User: A phenylalanine on a loop of the target lies between the binder's two contacting helices. What are these two proteins?

Reply: The target is a secreted Neisseria protein, possibly just one domain of it, and its partner is an 86-residue minibinder. Every structure and binding effect here comes from computation, not measurement.

User: These are the sequences.

Target: MKKQLPILLLLAILPAAKAETHISYPREVAVFIEHAKDCAHFAGEFDPDLPQKEQRRIAAETQAACSTANKQYPKLIRTYRSNARISKVLRQYAHITDYY

Starting binder: GPGFKPIVYEFVANQDDGEALRAPIADLRDYVAENADGVEDEAAEVRRRLDELEAAETPDDRQDALRLALKAGLEFFKAVRRLKRQ

Predicted structure:
């Protein structure tokens, strides 16, 4: 069994020191982005040919990520409305409510 | 109605109970009807697979039809996403 990194999110949030050089995202933004990416990637991970137990696990994990991200999104947009870089990255996930 | 992912979760949670599948089937039909513009071929495939699911007479046939309906639903969902430019 392998420790799961939130790796699907790291490449988008942590571009090699270079992409996140002298600016890092606040923790609440990084956590949101991790959940939003998990929510957005449901179609790439869910497979009806998997055993039912795996299907249930993936669906539950995705639904939890979508619910968390959707709850946080309005507050983050409001909090960071004056920060152009953070607002731009948050708006990449503006359609999270359309997915769940 | 619910978005696509909650509909799939209800299918997955109720895979073993044909009676419980009635609600997610209806929800998926509504989702397809609401989003079919521009993806009519994919919509037709979902509807055909749901018809087959509703017509299944044995647990094995229902499981097979359920799998195919979910695959068609995923293809429809991806086609809708491409149209909307996520």
């Amino acid at each position: 069994m392998k420790k799961q990194l939130p790796i699907l999110l790291l490449l988008a949030i942590l571009p090699a020191a270079k992409a996140e050089t002298h600016i890092s995202y606040p923790r609440e933004v990084a956590v949101f982005i991790e959940h939003a990416k998990d929510c957005a990637h449901f179609a790439g991970e869910f497979d009806p040919d998997l055993p039912q137990k795996e299907q249930r696990r993936i669906a539950a994990e995705t639904q939890a990520a979508c619910s968390t991200a959707n709850k946080q999104y309005p507050k983050l947009i409001r909090t960071y409305r004056s920060n152009a870089r953070i607002s731009k990255v948050l708006r990449q996930y503006a359609h999270i409510t359309d997915y769940y | 109605g619910p978005g696509f992912k909650p509909i799939v979760y209800e299918f997955v949670a109720n895979q073993d109970d044909g009676e419980a599948l009635r609600a997610p089937i209806a929800d998926l039909r509504d989702y397809v009807a609401e989003n079919a513009d521009g993806v009519e071929d994919e919509a037709a495939e979902v509807r055909r697979r749901l018809d087959e699911l509703e017509a299944a007479e044995t647990p094995d046939d229902r499981q097979d039809a359920l799998r195919l309906a979910l695959k068609a639903g995923l293809e429809f969902f991806k086609a809708v996403r491409r149209l909307k430019r996520q």

How do they meet?

Reply: That phenylalanine is target F46, in a loop with P48 and D49. Binder helix 4 runs along this loop and reaches target Y99. Binder helix 1 also touches F46, along with the target helix bearing Q55, R56 and A59. The starting binder is the current lead until a mutant beats it.

User: Is the K71I mutant predicted to outperform the current lead at binding?

Reply: No, it underperforms by a wide margin. Binder K71 lies against target P48 and forms a salt bridge with D49. Isoleucine offers no charge, which probably explains why the mutant cannot be placed reliably.

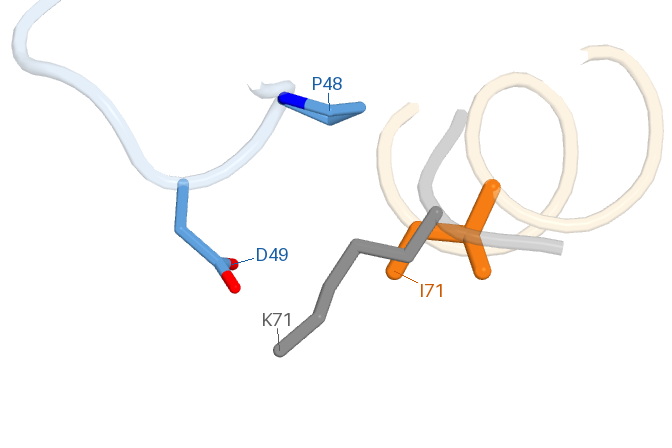
K71I beside target P48 and D49, with the old side chain gray, the new one orange and target residues blue. The close-ups each come from a single predicted structure, whose polar contacts are dashed; the text goes by what most predictions agree on, which may be fewer bonds.

User: Should L74R bind worse than the current lead?

Reply: Yes, predicted binding is worse, and its position on the target is uncertain. Binder L74 rests on target A43, F46 and P48, a nonpolar patch that seems a poor home for a long, charged side chain.

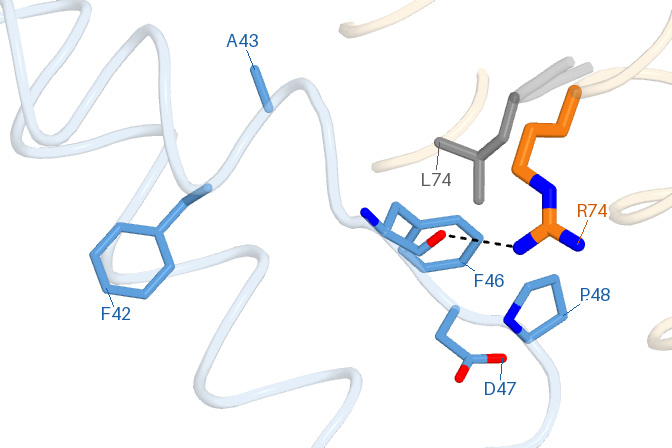
L74R with target F42, A43, F46, D47 and P48.

User: Is predicted binding preserved, improved or reduced following R67L?

Reply: Greatly reduced, with no dependable binding arrangement. Like K71, binder R67 covers target P48 and pairs with D49. Leucine could supply nonpolar contact but no salt bridge, suggesting that grease alone is insufficient here.

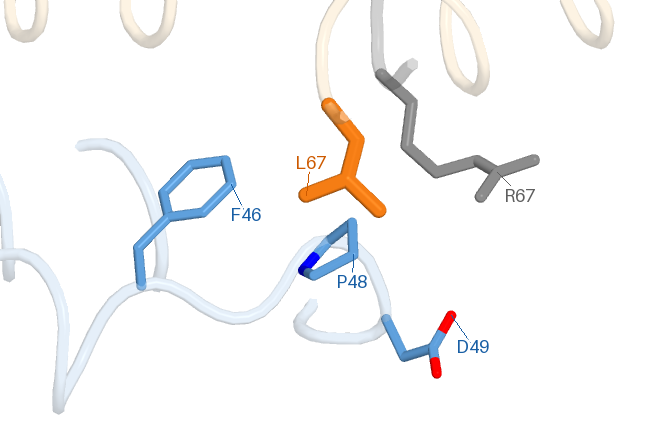
R67L near target F46, P48 and D49.

User: Does Y9R+Q15R bring about stronger binding?

Reply: No, modelled binding weakens, and the complex is poorly defined. Binder Y9 lies on target A59 and Q63, while binder Q15 hydrogen-bonds to target Q52 and Q55. Losing the aromatic ring could hurt, but this pair cannot separate the substitutions.

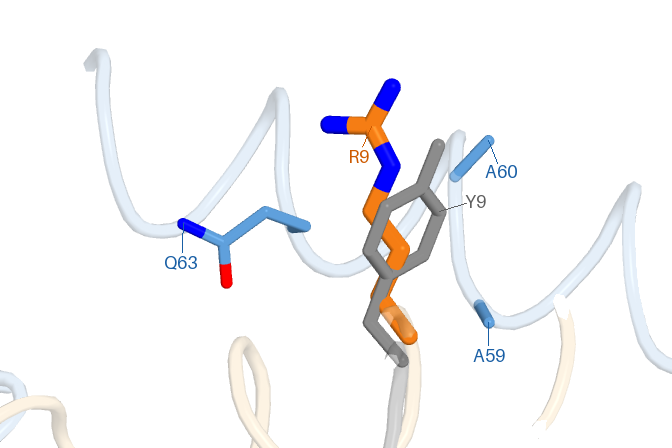
Y9R with target A59, A60 and Q63.

User: Does D16G outperform the current lead?

Reply: No, they perform alike in the predictions. Binder D16 forms a salt bridge with target R56, whereas glycine makes no lasting contact. That bridge appears dispensable, perhaps because water competes well for exposed charges.

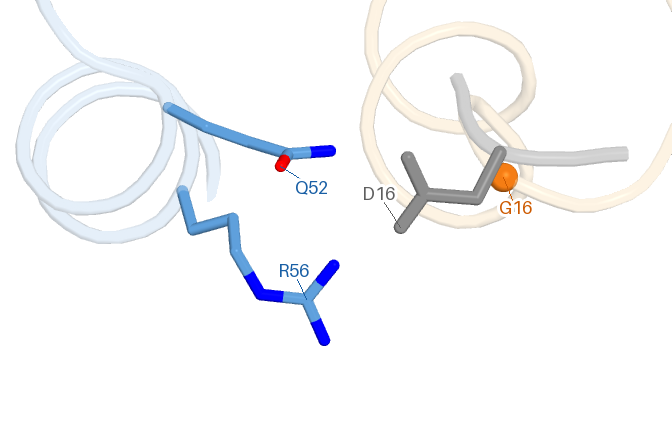
D16G near target Q52 and R56.

User: Should Q15R+F77N bind worse?

Reply: Yes, it is expected to bind far worse, and no trustworthy complex emerges. Besides changing the binder glutamine that bonds to target Q52 and Q55, it removes the F77 ring from target Y99. A small, polar asparagine would replace that ring poorly, though Q15R may share the blame.

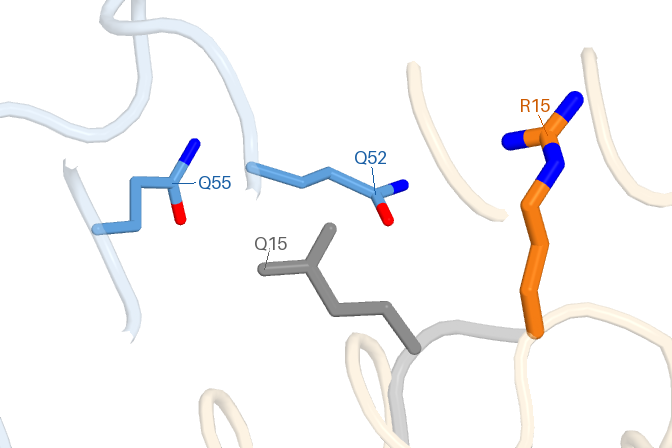
Q15R with target Q52 and Q55, the mutant overlaid on the earlier design's pose.

User: Is binding preserved, improved or reduced following P6A+A13E?

Reply: Improved, by prediction, so this becomes the current lead. Binder P6 rests on target Y100, while A6 only grazes Y100 and Q63. Binder position 13 brushes target R56 both before and after. A backbone hydrogen bond appears between binder G3 and target Y100, so removing proline may let the helix start settle differently, but neither substitution is isolated.

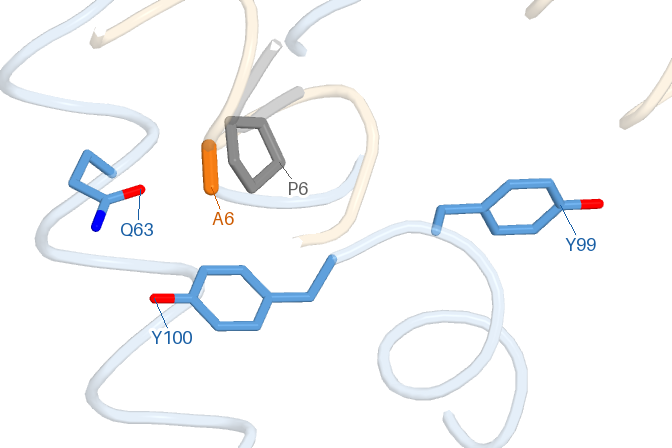
P6A with target Q63, Y99 and Y100.

User: Does R67N+L70Y strengthen binding?

Reply: No, predicted binding weakens sharply, leaving the placement unresolved. Binder R67 and L70 both contact target P48. Asparagine cannot keep the salt bridge to target D49, and tyrosine may crowd the loop, so either could be responsible.

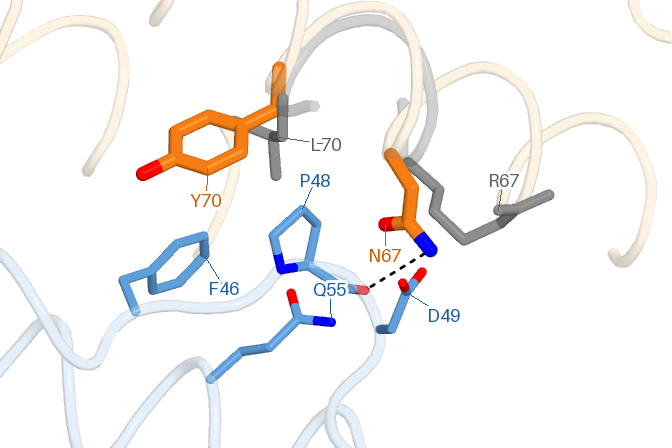
R67N+L70Y around target F46, P48, D49 and Q55.

User: Does V8Y+Q63Y outperform the current lead?

Reply: No, it is computed to underperform badly, with no convincing fit. Binder V8 nestles against target F42 and F46, whereas binder Q63 now only skims target Q52. Crowding at position 8 is a plausible cause, though both positions gain bulk.

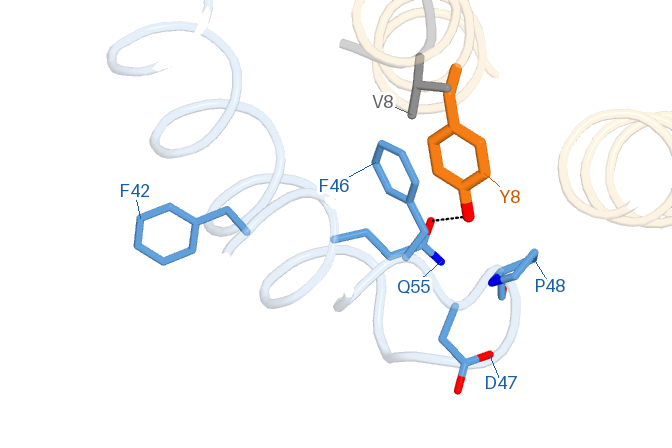
V8Y with target F42, F46, D47, P48 and Q55.

User: Should R67K+L74F bind worse?

Reply: Yes, it is predicted to be worse. Binder K67 retains arginine's contact with target P48 and its bridge to D49. F74 presses on target F42 and F46, which L74 only grazes in the current lead. Elsewhere, binder F4 loses target F42 and binder R81 gains a hydrogen bond to target Y99. The larger ring may displace F4, but the contacts don't settle which substitution costs more.

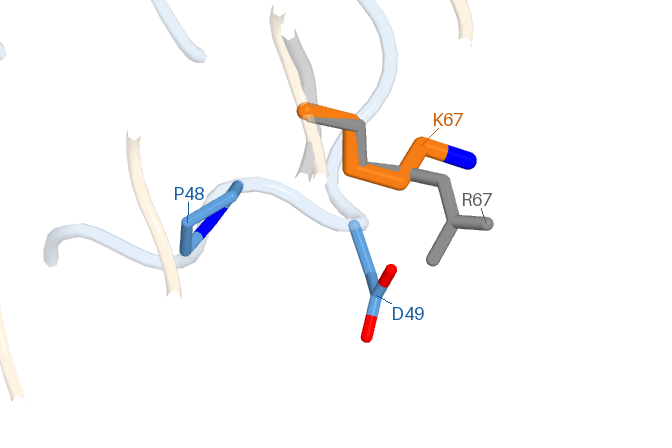
R67K beside target P48 and D49.

User: Is binding preserved, improved or reduced following D16Q+K84Y?

Reply: Preserved, in the model. Binder position 16 trades its bridge with target R56 for a hydrogen bond to Q52. Binder Y84 reaches target Y99, where K84 has no stable contact. The new contacts bring no net benefit, so the current lead stays.

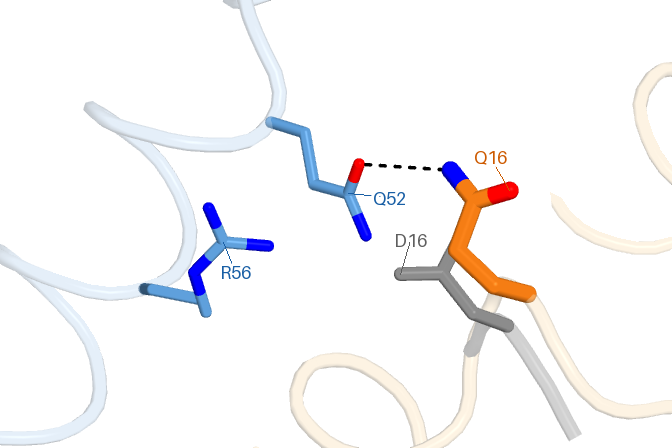
D16Q with target Q52 and R56.

User: Does K5Q bring about stronger binding?

Reply: Yes, stronger binding is predicted, making this the current lead. Binder K5 hydrogen-bonds to the backbone of target C39 and lies among C39, F42, T62 and C66. Q5 instead contacts target A43, T62 and Y99, with a backbone-to-backbone bond to Y99.

The interface shifts too. Binder L74 settles onto target F46 and P48, and binder F77 meets target D98. Binder F4 and V8 leave target F42, and binder G3 loses its bond to target Y100. A neutral side chain plausibly suits this largely nonpolar recess better than a charge.

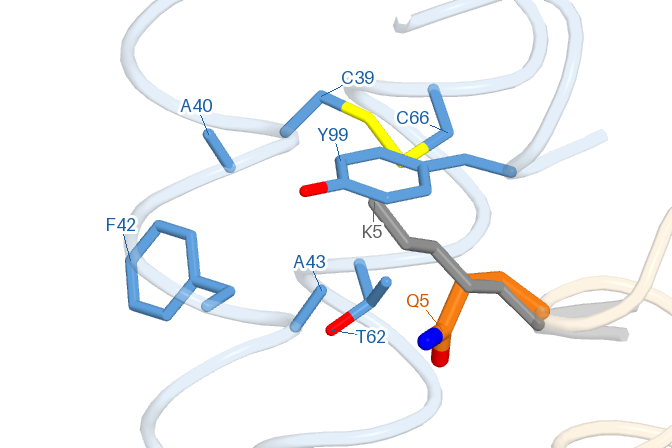
K5Q among target C39, A40, F42, A43, T62, C66 and Y99.

User: Does L83H outperform the current lead?

Reply: No, their predicted binding is alike, so it isn't kept. Neither leucine nor histidine at binder position 83 makes sustained contact with the target.

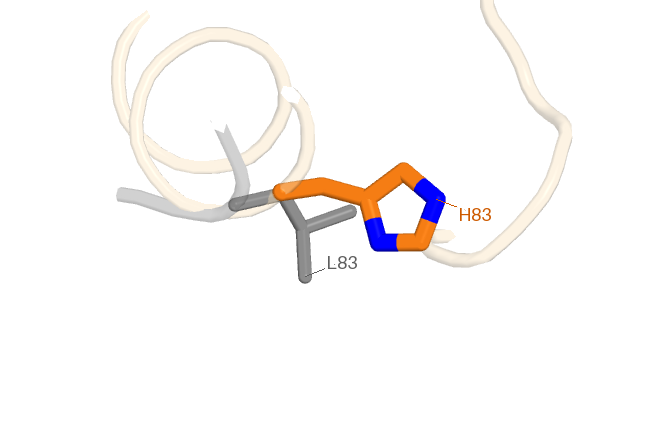
L83H, with no target residue near enough to draw.

User: Should F4A+E13D bind worse?

Reply: Yes, the prediction is worse. Binder E13 has a salt bridge to target R56 in the current lead, and the shorter aspartate scarcely reaches it. Binder position 4 only skims the target's tail before and after. However, binder A6 loses target Y100 and binder F77 loses target D98 and Y99, despite a new bridge from binder R85 to D98. Both shorter reach and a loosened tail could contribute.

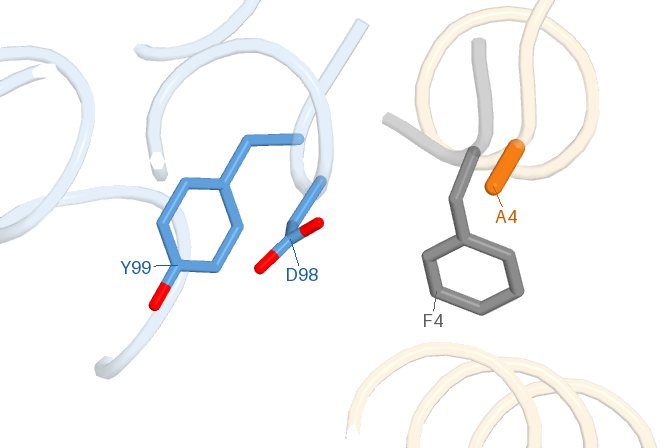
F4A near target D98 and Y99.

User: Is binding preserved, improved or reduced following V12D+R81Y?

Reply: Predicted binding is severely reduced, with no credible docking. Binder V12 sits among target F46, Q55, R56 and A59, and makes a backbone hydrogen bond with R56. Binder R81 touches and hydrogen-bonds to target Y99. Burying aspartate in valine's snug place is the likelier problem, though R81Y is not cleared.

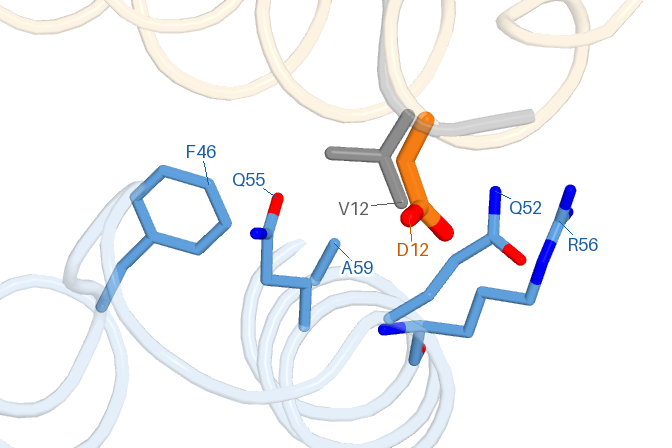
V12D among target F46, Q52, Q55, R56 and A59, the mutant overlaid on the earlier design's pose.

User: Does Q15R+R81F strengthen binding?

Reply: Yes, modelled binding is stronger, and both substitutions enter the current lead. Binder R15 stays against target Q52 but hydrogen-bonds to Q55 instead of Q52. Binder F81 gives up arginine's hydrogen bond to target Y99 and lies against H95 and Y99. Binder V12 loses target Q55, and binder D16 loses its bridge to target R56. Credit cannot be divided, but R15 is tolerated here, which casts more suspicion on Y9R and F77N in the earlier pairs.

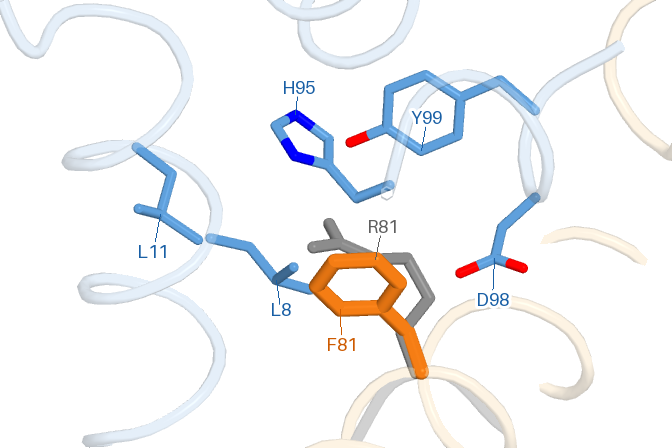
R81F with target L8, L11, H95, D98 and Y99, the old binder overlaid on the new pose.

User: Does K78D+F81R outperform the current lead?

Reply: No, they are expected to perform alike, and the current lead stands. Binder position 78 makes no persistent target contact with either charge. Binder R81 regains its hydrogen bond to target Y99 in place of the ring's contacts with H95 and Y99. Unless K78D masks a loss, position 81 doesn't need an aromatic ring.

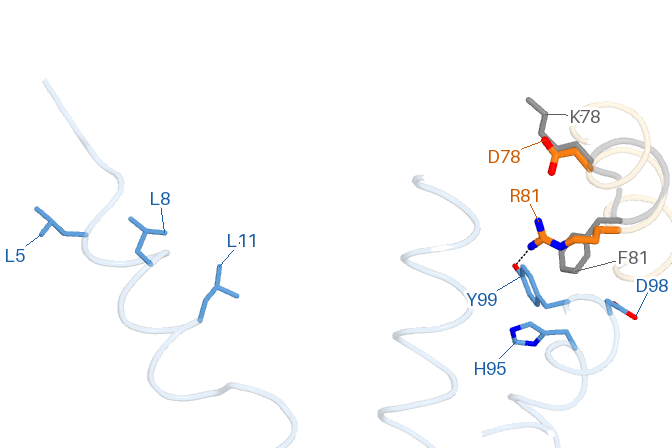
K78D+F81R with target L5, L8, L11, H95, D98 and Y99.

User: Should F81K+L83H bind worse?

Reply: No, it is predicted to bind better and becomes the current lead. Binder K81 keeps contact with target Y99, leaves H95 and hydrogen-bonds to Y100. Binder F4 and Q5 now make backbone bonds with target Y100. Q5 also gains target C66 while releasing Y99, and binder A6 leaves target Y100.

Binder H83 stays clear of the target, and L83H alone made little difference earlier. That points to lysine, whose chain can lie along one tyrosine while its amine reaches the next.

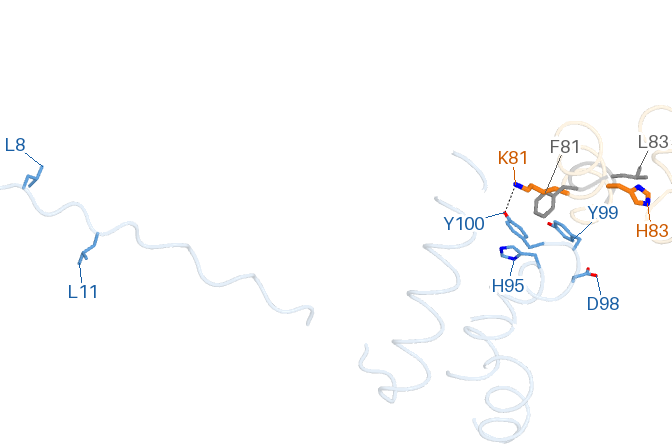
F81K+L83H with target L8, L11, H95, D98, Y99 and Y100.

User: Is binding preserved, improved or reduced following R67H+K84E?

Reply: Heavily reduced, according to the prediction. Binder H67 still touches target P48 and hydrogen-bonds to its backbone and to D49, but the salt bridge is gone. Binder K84, which in the current lead bridges to target D98 and rests on Y99, becomes a negative charge beside D98.

Binder F4 and Q5 lose their backbone bonds to target Y100, and Q5 swaps target C66 for Y99. Binder F77 and K81 gain contact with target D98. Both substitutions remove a positive partner from an aspartate, so both may contribute.

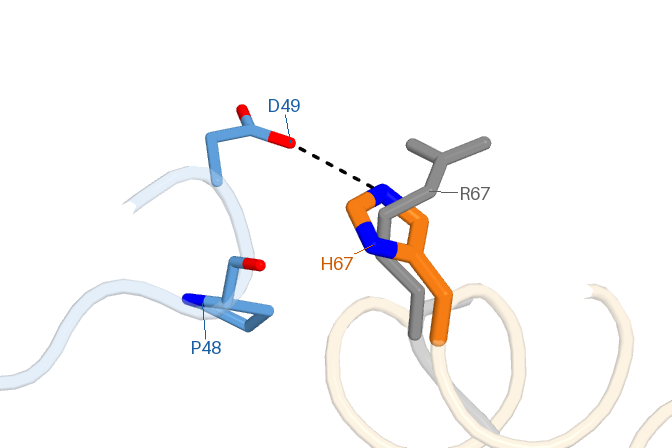
R67H beside target P48 and D49.

User: Which design is best overall?

Reply: The one carrying K5Q+P6A+A13E+Q15R+F81K+L83H, where F81K follows the earlier R81F. It is predicted to bind far better than the starting binder, with a confidently modelled interface.

Final binder: GPGFQAIVYEFVENRDDGEALRAPIADLRDYVAENADGVEDEAAEVRRRLDELEAAETPDDRQDALRLALKAGLEFFKAVKRHKRQ

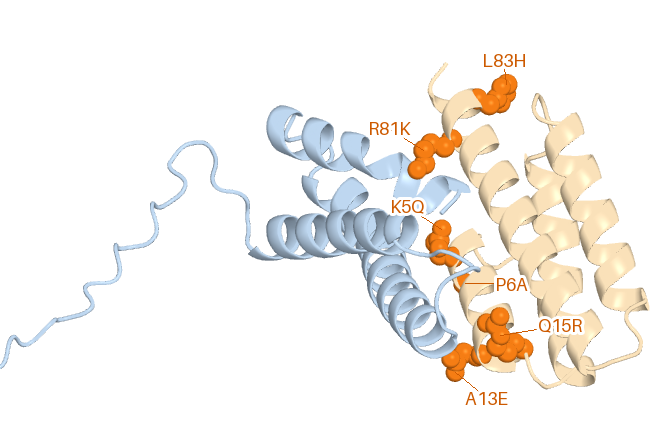
The final complex, with the target pale blue, the binder pale orange and side chains that differ from the start as orange spheres.

User: What does this target want from a binder?

Reply: The predictions favor long, positive side chains at binder R67 and K71, covering target P48 and pairing with D49. Around target F46 and P48, they favor modest nonpolar residues: binder V8, V12, L70 and L74. They also favor keeping the binder's aromatic Y9 against target A59, A60 and Q63, and F77 against Y99 and Y100, though those positions change only in paired substitutions.

Near the target's tail, they favor neutral Q5 on the binder, backbone bonds to target Y100, and binder lysines at 81 and 84 reaching target Y100 and D98. Binder R15 fits beside target Q52 and Q55, while binder positions 16, 78 and 83 look permissive.

They disfavor removing the positive charges beside target D49, putting charge or extra bulk into the patch around F46, and placing an acid next to D98.